# Side-chain swaps in a minibinder against NuoE

The target was bacterial NADH-quinone oxidoreductase subunit NuoE.

Target sequence: MDSTQIRQLNEIISRWTGKPGALMPVLQEIQEKFGYIPEDAMKEVSAKLNIPLPEVYGVVTFYHFFSLKPKGKYKIQVCEGTACYVKGAKRVLEKFEEVLGIKVGDVTPDGKFSIESVRCIGACSHAPAVMINDQVYGRMNSEKVSQLIKTLK

Starting binder: MGRRLRAMIAGEPNAEKMEAALRALASGSERLLARVVRGIVSRREFRIIAHMFIYQISYYLGNDEDGEMSAAERREFRRIRRNARRMLRRLRQ

Here is the predicted structure of the unmutated complex.
Amino acid sequence: MDSTQIRQLNEIISRWTGKPGALMPVLQEIQEKFGYIPEDAMKEVSAKLNIPLPEVYGVVTFYHFFSLKPKGKYKIQVCEGTACYVKGAKRVLEKFEEVLGIKVGDVTPDGKFSIESVRCIGACSHAPAVMINDQVYGRMNSEKVSQLIKTLK
Amino acid sequence: MGRRLRAMIAGEPNAEKMEAALRALASGSERLLARVVRGIVSRREFRIIAHMFIYQISYYLGNDEDGEMSAAERREFRRIRRNARRMLRRLRQ
Repeated sequence: MDSTQIRQLNEIISRWTGKPGALMPVLQEIQEKFGYIPEDAMKEVSAKLNIPLPEVYGVVTFYHFFSLKPKGKYKIQVCEGTACYVKGAKRVLEKFEEVLGIKVGDVTPDGKFSIESVRCIGACSHAPAVMINDQVYGRMNSEKVSQLIKTLK
Repeated sequence: MGRRLRAMIAGEPNAEKMEAALRALASGSERLLARVVRGIVSRREFRIIAHMFIYQISYYLGNDEDGEMSAAERREFRRIRRNARRMLRRLRQ
């Protein structure tokens, strides 16, 4: 984290230091401010609020509002549920990684795209399904991945 | 389940697990708690959920400046938090 981000982090934490139940509001403000929860921020939250770091990590990783990595401008969510897996979701995921030059869980260097693997919920009839910023794209394949990225660029 | 507790669960992919844990903690039933920990959530998942409830309940109890919580709601929240702390202690053993 740079010096500006460190200053902003300390301001967030100081507003809640000594207040009951501070962990959740602190994490929520960090997520809103930075778009994710940096590892250095979790360490500082743990130290300043006197909460074991594993508990902080547990909350961040379990509650869907929080994320450990920055999101891209286009958040690509590839469904890897059972139905989507049978119909080739893994190849769709691999094609996104190839075209964007990143691995699942990462963001492109320009901050434009991020890739996540998610469990398929409610979109099995459109398998393999991909969601980008709340828009669902069904029956995905390698050609459609390339076309879609070209369109969003 | 009260408005504030429902808001903690709304829209979560783990909402079913969170709701089951909350119902068991709210009931105080040792049998229901044991069933939830054995069958619906893992021991690790239960610890995470219980800590989330403890922190969020503590926030609501300490920051109700407008007095919106009834005495009954405050009593229920304190009870859920107490049950969560008790169960966390048992899981360490």

All structures and binding effects described here, however plausible, were computed rather than measured.

## 1. Y55A

The starting binder was the first template, meaning the best design so far. Its Tyr55, on helix 4, lay against target Leu23 and Ile51 and hydrogen-bonded to target Glu55. Y55A was expected to weaken binding.

The mutant could not be placed reliably on the target, probably because alanine supplied neither the ring for the nonpolar contacts nor the hydroxyl for the hydrogen bond.

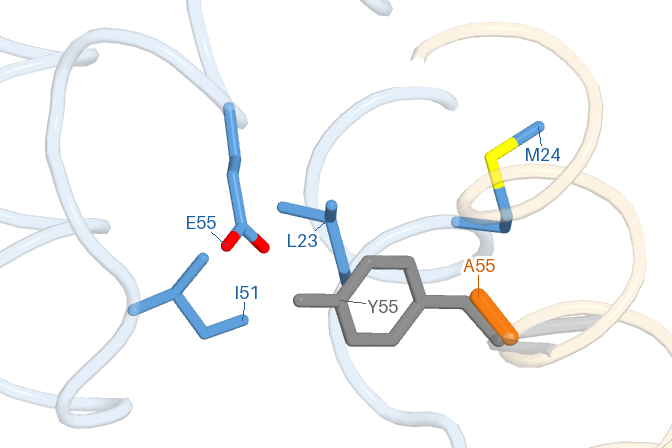
Y55A laid onto the template's pose, with the old side chain gray, the new one orange, and target Leu23, Met24, Ile51 and Glu55 blue. Here and below, any dashes link polar atoms that lie close in one sampled model; the text counts only contacts that most of the models share.

## 2. N63A

Binder Asn63, on helix 4, only grazed target Trp16 and Pro20. With N63A in place, the binder was predicted to match the template.

Ala63 made no lasting contact, which suggested that the amide had contributed little. The template kept Asn63.

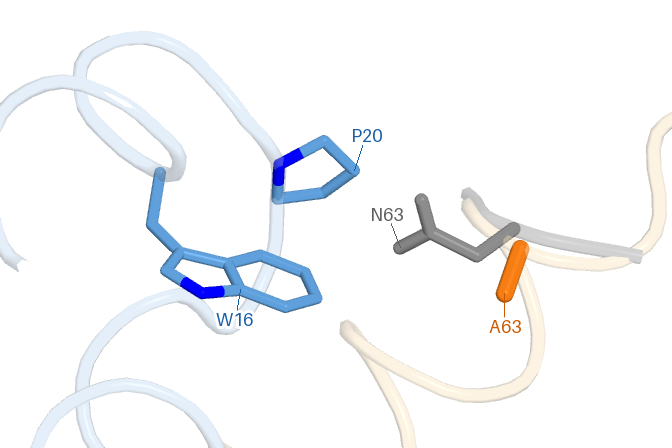
N63A beside target Trp16 and Pro20.

## 3. E12W

Glu12, in the binder loop between helices 1 and 2, rested on target Tyr63 and His64 and hydrogen-bonded to the backbone and side chain of His64. Compared with the template, the E12W mutant was modelled as binding more weakly.

No dependable bound arrangement emerged. A bulky indole cannot accept hydrogen bonds as a carboxylate does, so the loop likely lost an anchor.

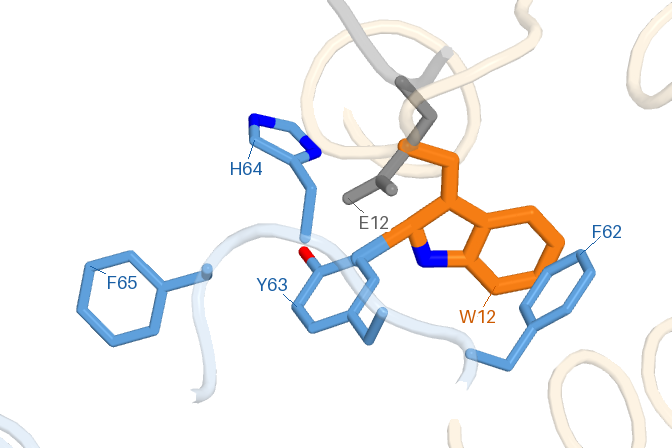
E12W with target Phe62, Tyr63, His64 and Phe65.

## 4. M52F

Met52, on binder helix 4, sat against target Tyr63. With M52F in place, the prediction was that the binder plausibly bound the target worse.

Its position on the target became uncertain. Both side chains are hydrophobic, but a rigid ring may not have fitted where flexible methionine did.

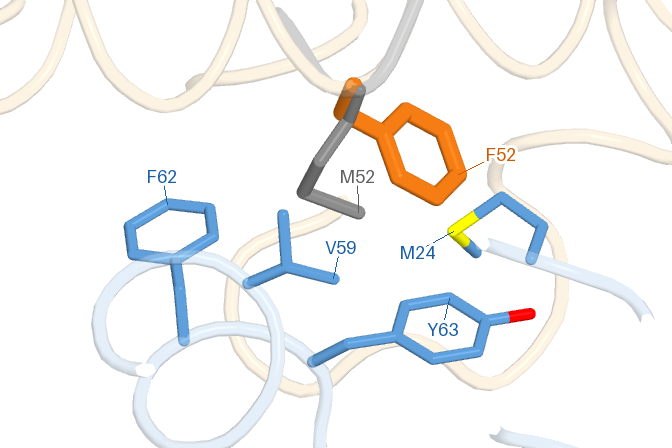
M52F laid onto the template's pose, among target Met24, Val59, Phe62 and Tyr63.

## 5. G11T

Binder Gly11, in the loop, made only glancing contact with target His64. The predicted bottom line on G11T was poorer binding.

The mutant had no well-defined placement, and so faint a contact did not explain the loss. The loop may have needed a backbone shape that is easy for glycine and awkward for branched threonine.

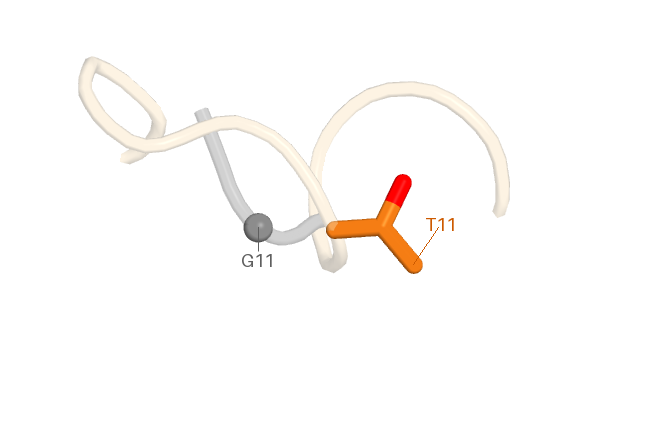
G11T, with no target residue near enough to be drawn.

## 6. N14L

Binder Asn14, also in the loop, touched target Phe62 and hydrogen-bonded to its backbone. Introduced into the binder, N14L compromised the computed affinity.

No convincing complex was obtained. Leucine is similar in size but has no polar group, which pointed to the missing hydrogen bond as the cause. The starting design remained the template.

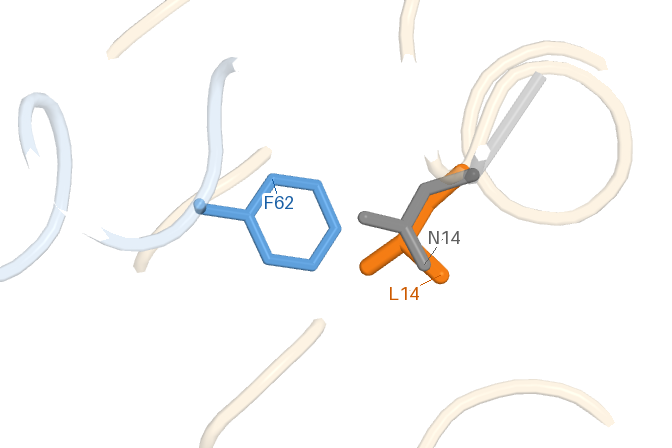
N14L laid onto the template's pose, next to target Phe62.

## 7. H51K

His51, on binder helix 4, leaned on target Glu55. H51K was expected to improve binding.

Lys51 kept that contact and added a salt bridge to Glu55. Longer and more reliably charged than histidine, lysine probably suited this acidic partner better. Elsewhere, binder Met8 gained a hydrogen bond from its backbone to target Tyr63, binder Glu12 bonded to the backbone of target Phe65, and binder Glu45 met target Phe62. This mutant became the template.

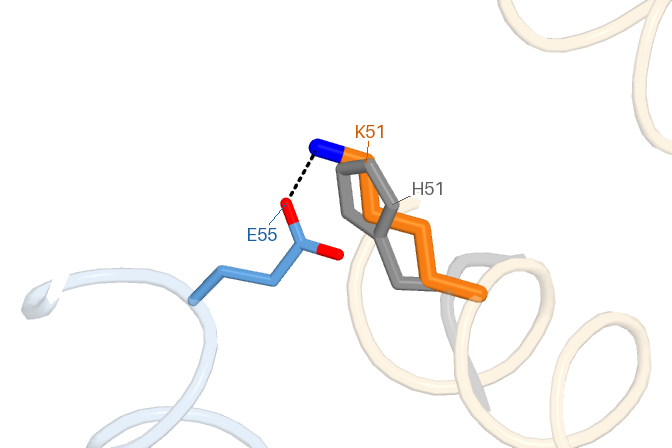
H51K beside target Glu55.

## 8. G62A

Binder Gly62, on helix 4, just brushed target Pro20. With G62A in place, the binder was predicted to underperform the template by a wide margin.

The mutant could not be positioned with confidence. The light contact alone did not account for this, though the helix may have passed too close to the target to admit a methyl group.

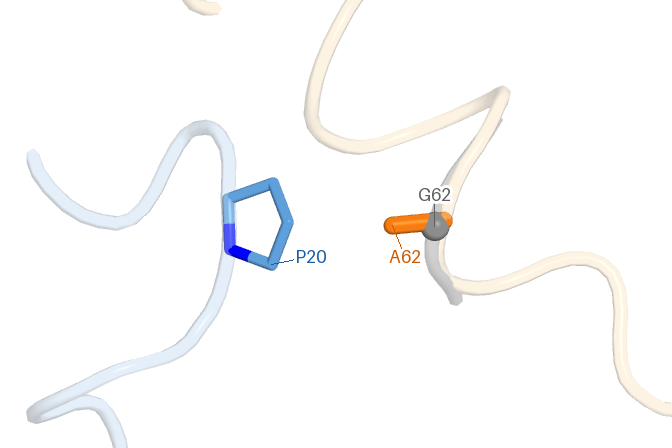
G62A beside target Pro20.

## 9. I48T

Ile48, on binder helix 4, covered target Gly58 and Phe62. Against the template, the I48T mutant was computed to bind more weakly.

Thr48 still reached both residues, but binder Glu45 and Met52 lost touch with target Phe62 and Val59, respectively, and binder Glu12 lost its bond to the target Phe65 backbone. A smaller, more polar side chain on this hydrophobic patch seemingly loosened the surrounding fit. Ile48 stayed.

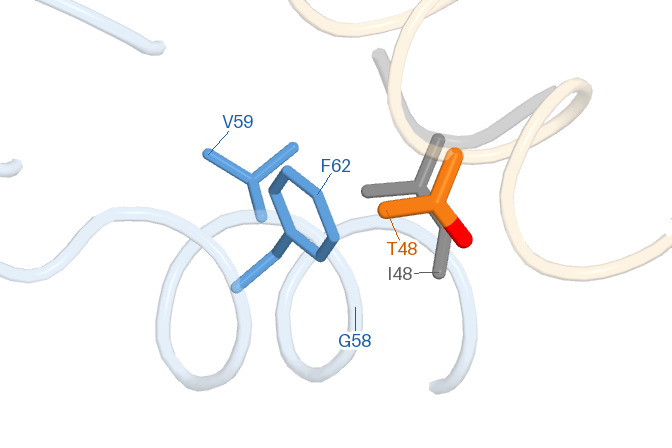
I48T with target Gly58, Val59 and Phe62.

## 10. E12M

In the template, binder Glu12 lay against target Tyr63 and His64 and hydrogen-bonded to the target backbone at His64 and Phe65. With E12M in place, the modelled binder plausibly bound far worse.

No trustworthy binding mode was found. Methionine has similar reach and flexibility, so the missing carboxylate was the likely problem, as with tryptophan.

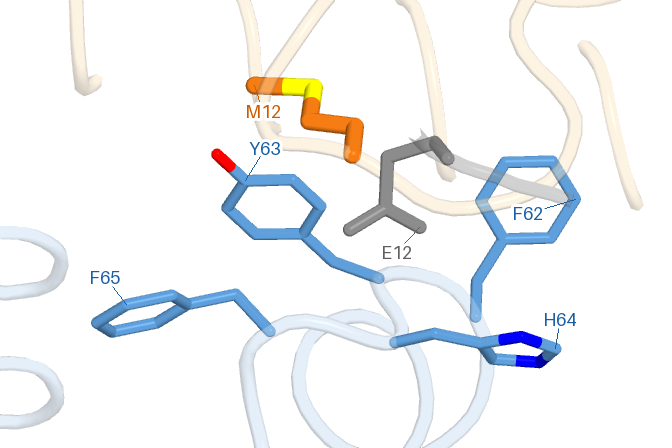
E12M laid onto the template's pose, with target Phe62, Tyr63, His64 and Phe65.

## 11. E45R

Glu45, on binder helix 4, rested against target Phe62. The bottom line on E45R was much poorer predicted binding.

The complex became ill-defined, for reasons the contacts did not reveal. Another positive charge may have been unwelcome in an already arginine-rich stretch of the binder.

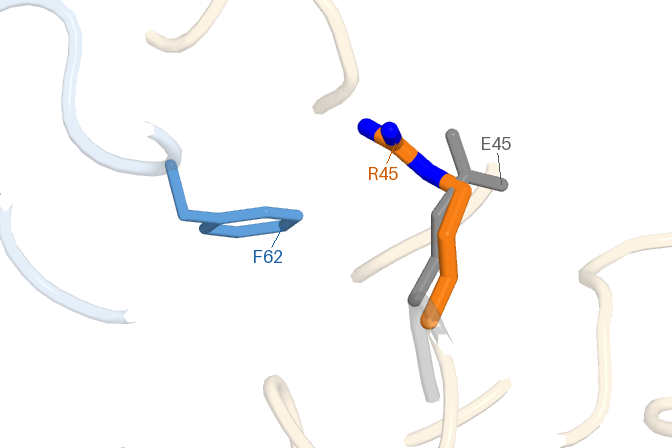
E45R beside target Phe62.

## 12. S58D

Binder Ser58, on helix 4, skimmed target Pro20 and Gly21. Introduced into the binder, S58D improved the predicted affinity.

Asp58 touched the same residues just as lightly, leaving the gain unexplained by contacts. Longer-range attraction to target Lys19, in the same loop, was one possibility. The swap joined H51K in the template.

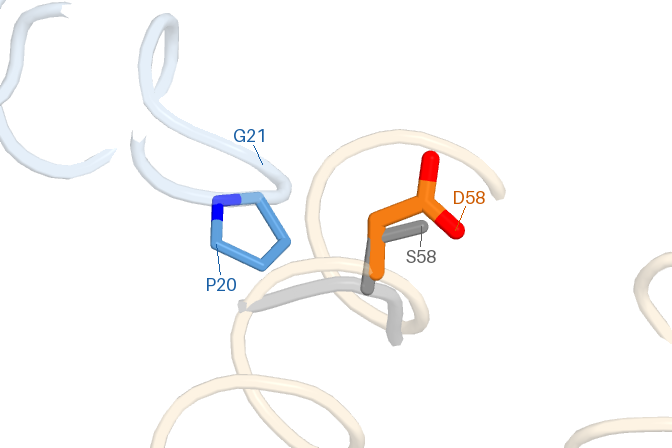
S58D with target Pro20 and Gly21.

## 13. N14P

Binder Asn14 still sat against target Phe62 and bonded to its backbone. N14P was expected to weaken binding severely.

The mutant had no reliable placement. Like leucine, proline lacks the side-chain amide, and its constrained backbone may also have distorted the loop. Asn14 was kept.

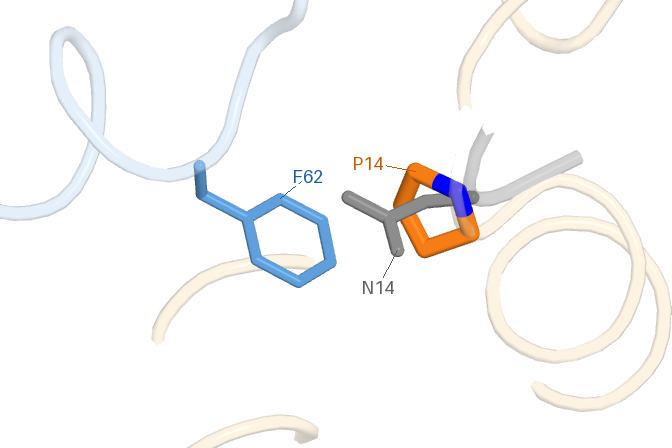
N14P beside target Phe62.

## 14. E12D

Binder Glu12 contacted target Tyr63 and His64 and bonded to the target backbone at His64 and Phe65. With E12D in place, the binder was predicted to outperform the template.

Asp12 held only His64, keeping both the packing and the backbone hydrogen bond. Binder Lys17 now reached target Phe62, and binder Met52 and Tyr55 reached target Met24. Tyr55 stopped packing against target Glu55 but retained its hydrogen bond. The shorter side chain probably preserved the carboxylate anchor while letting the helices settle closer. The swap was carried forward.

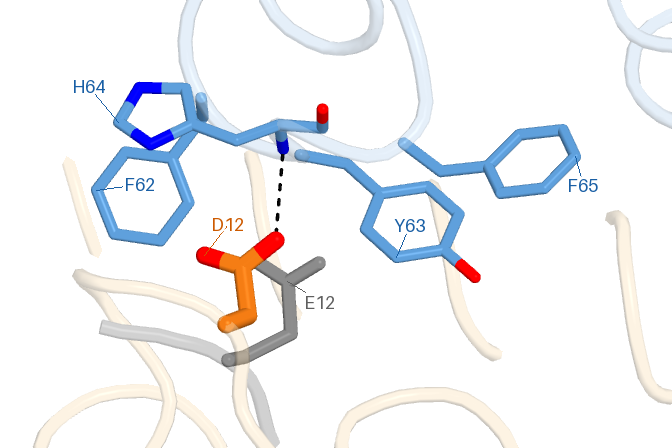
E12D with target Phe62, Tyr63, His64 and Phe65.

## 15. Q56E

Gln56, on binder helix 4, lay against target Met24. Relative to the template, the Q56E mutant was modelled as binding far more weakly.

Glu56 still touched Met24, and binder Met18 gained contact with target Tyr63, but binder Met52 and Tyr55 came away from target Val59 and Met24, respectively. The shape scarcely changed, so the likely cost was placing a charge against a nonpolar surface. The swap was dropped.

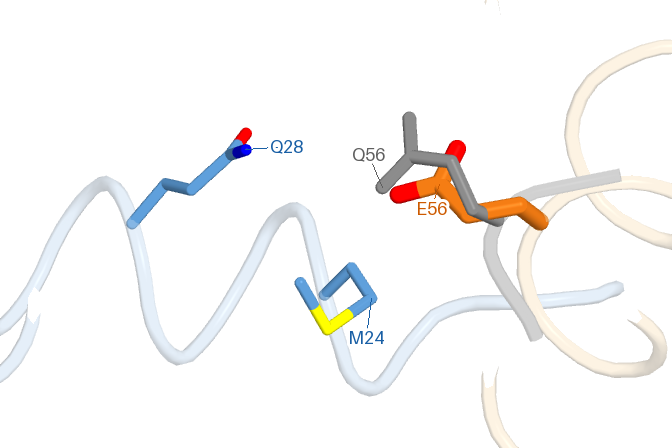
Q56E with target Met24 and Gln28.

## Final design

The best design was E12D/H51K/S58D, which had a confidently modelled interface and was predicted to bind far better than the start.

Final binder: MGRRLRAMIAGDPNAEKMEAALRALASGSERLLARVVRGIVSRREFRIIAKMFIYQIDYYLGNDEDGEMSAAERREFRRIRRNARRMLRRLRQ

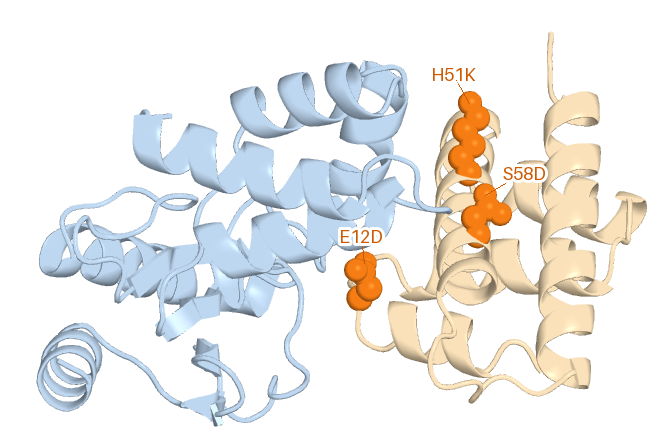
The final complex, with the target pale blue, the binder pale orange and the E12D/H51K/S58D side chains as orange spheres.

## What NuoE wanted from a binder

Along the target backbone from Phe62 to His64, the predictions favored short hydrogen-bonding side chains in the binder loop: asparagine at 14 and a carboxylate at 12, preferably aspartate.

On binder helix 4, they favored hydrophobic Ile48 and flexible Met52 against target Phe62 and Tyr63, Tyr55 spanning target Leu23, Ile51 and Glu55, and neutral Gln56 on target Met24. Lysine at binder position 51 suited target Glu55, and aspartate at binder position 58 helped for less clear reasons. Binder Tyr59 contacted target Trp16, Gly21 and Pro25 but was never varied, while binder position 63 tolerated alanine in the starting design.

The predictions disfavored nonpolar replacements at binder positions 12 and 14, smaller side chains at 48 and 55, phenylalanine at 52, arginine at 45, a negative charge at 56, and added bulk at Gly11 or Gly62.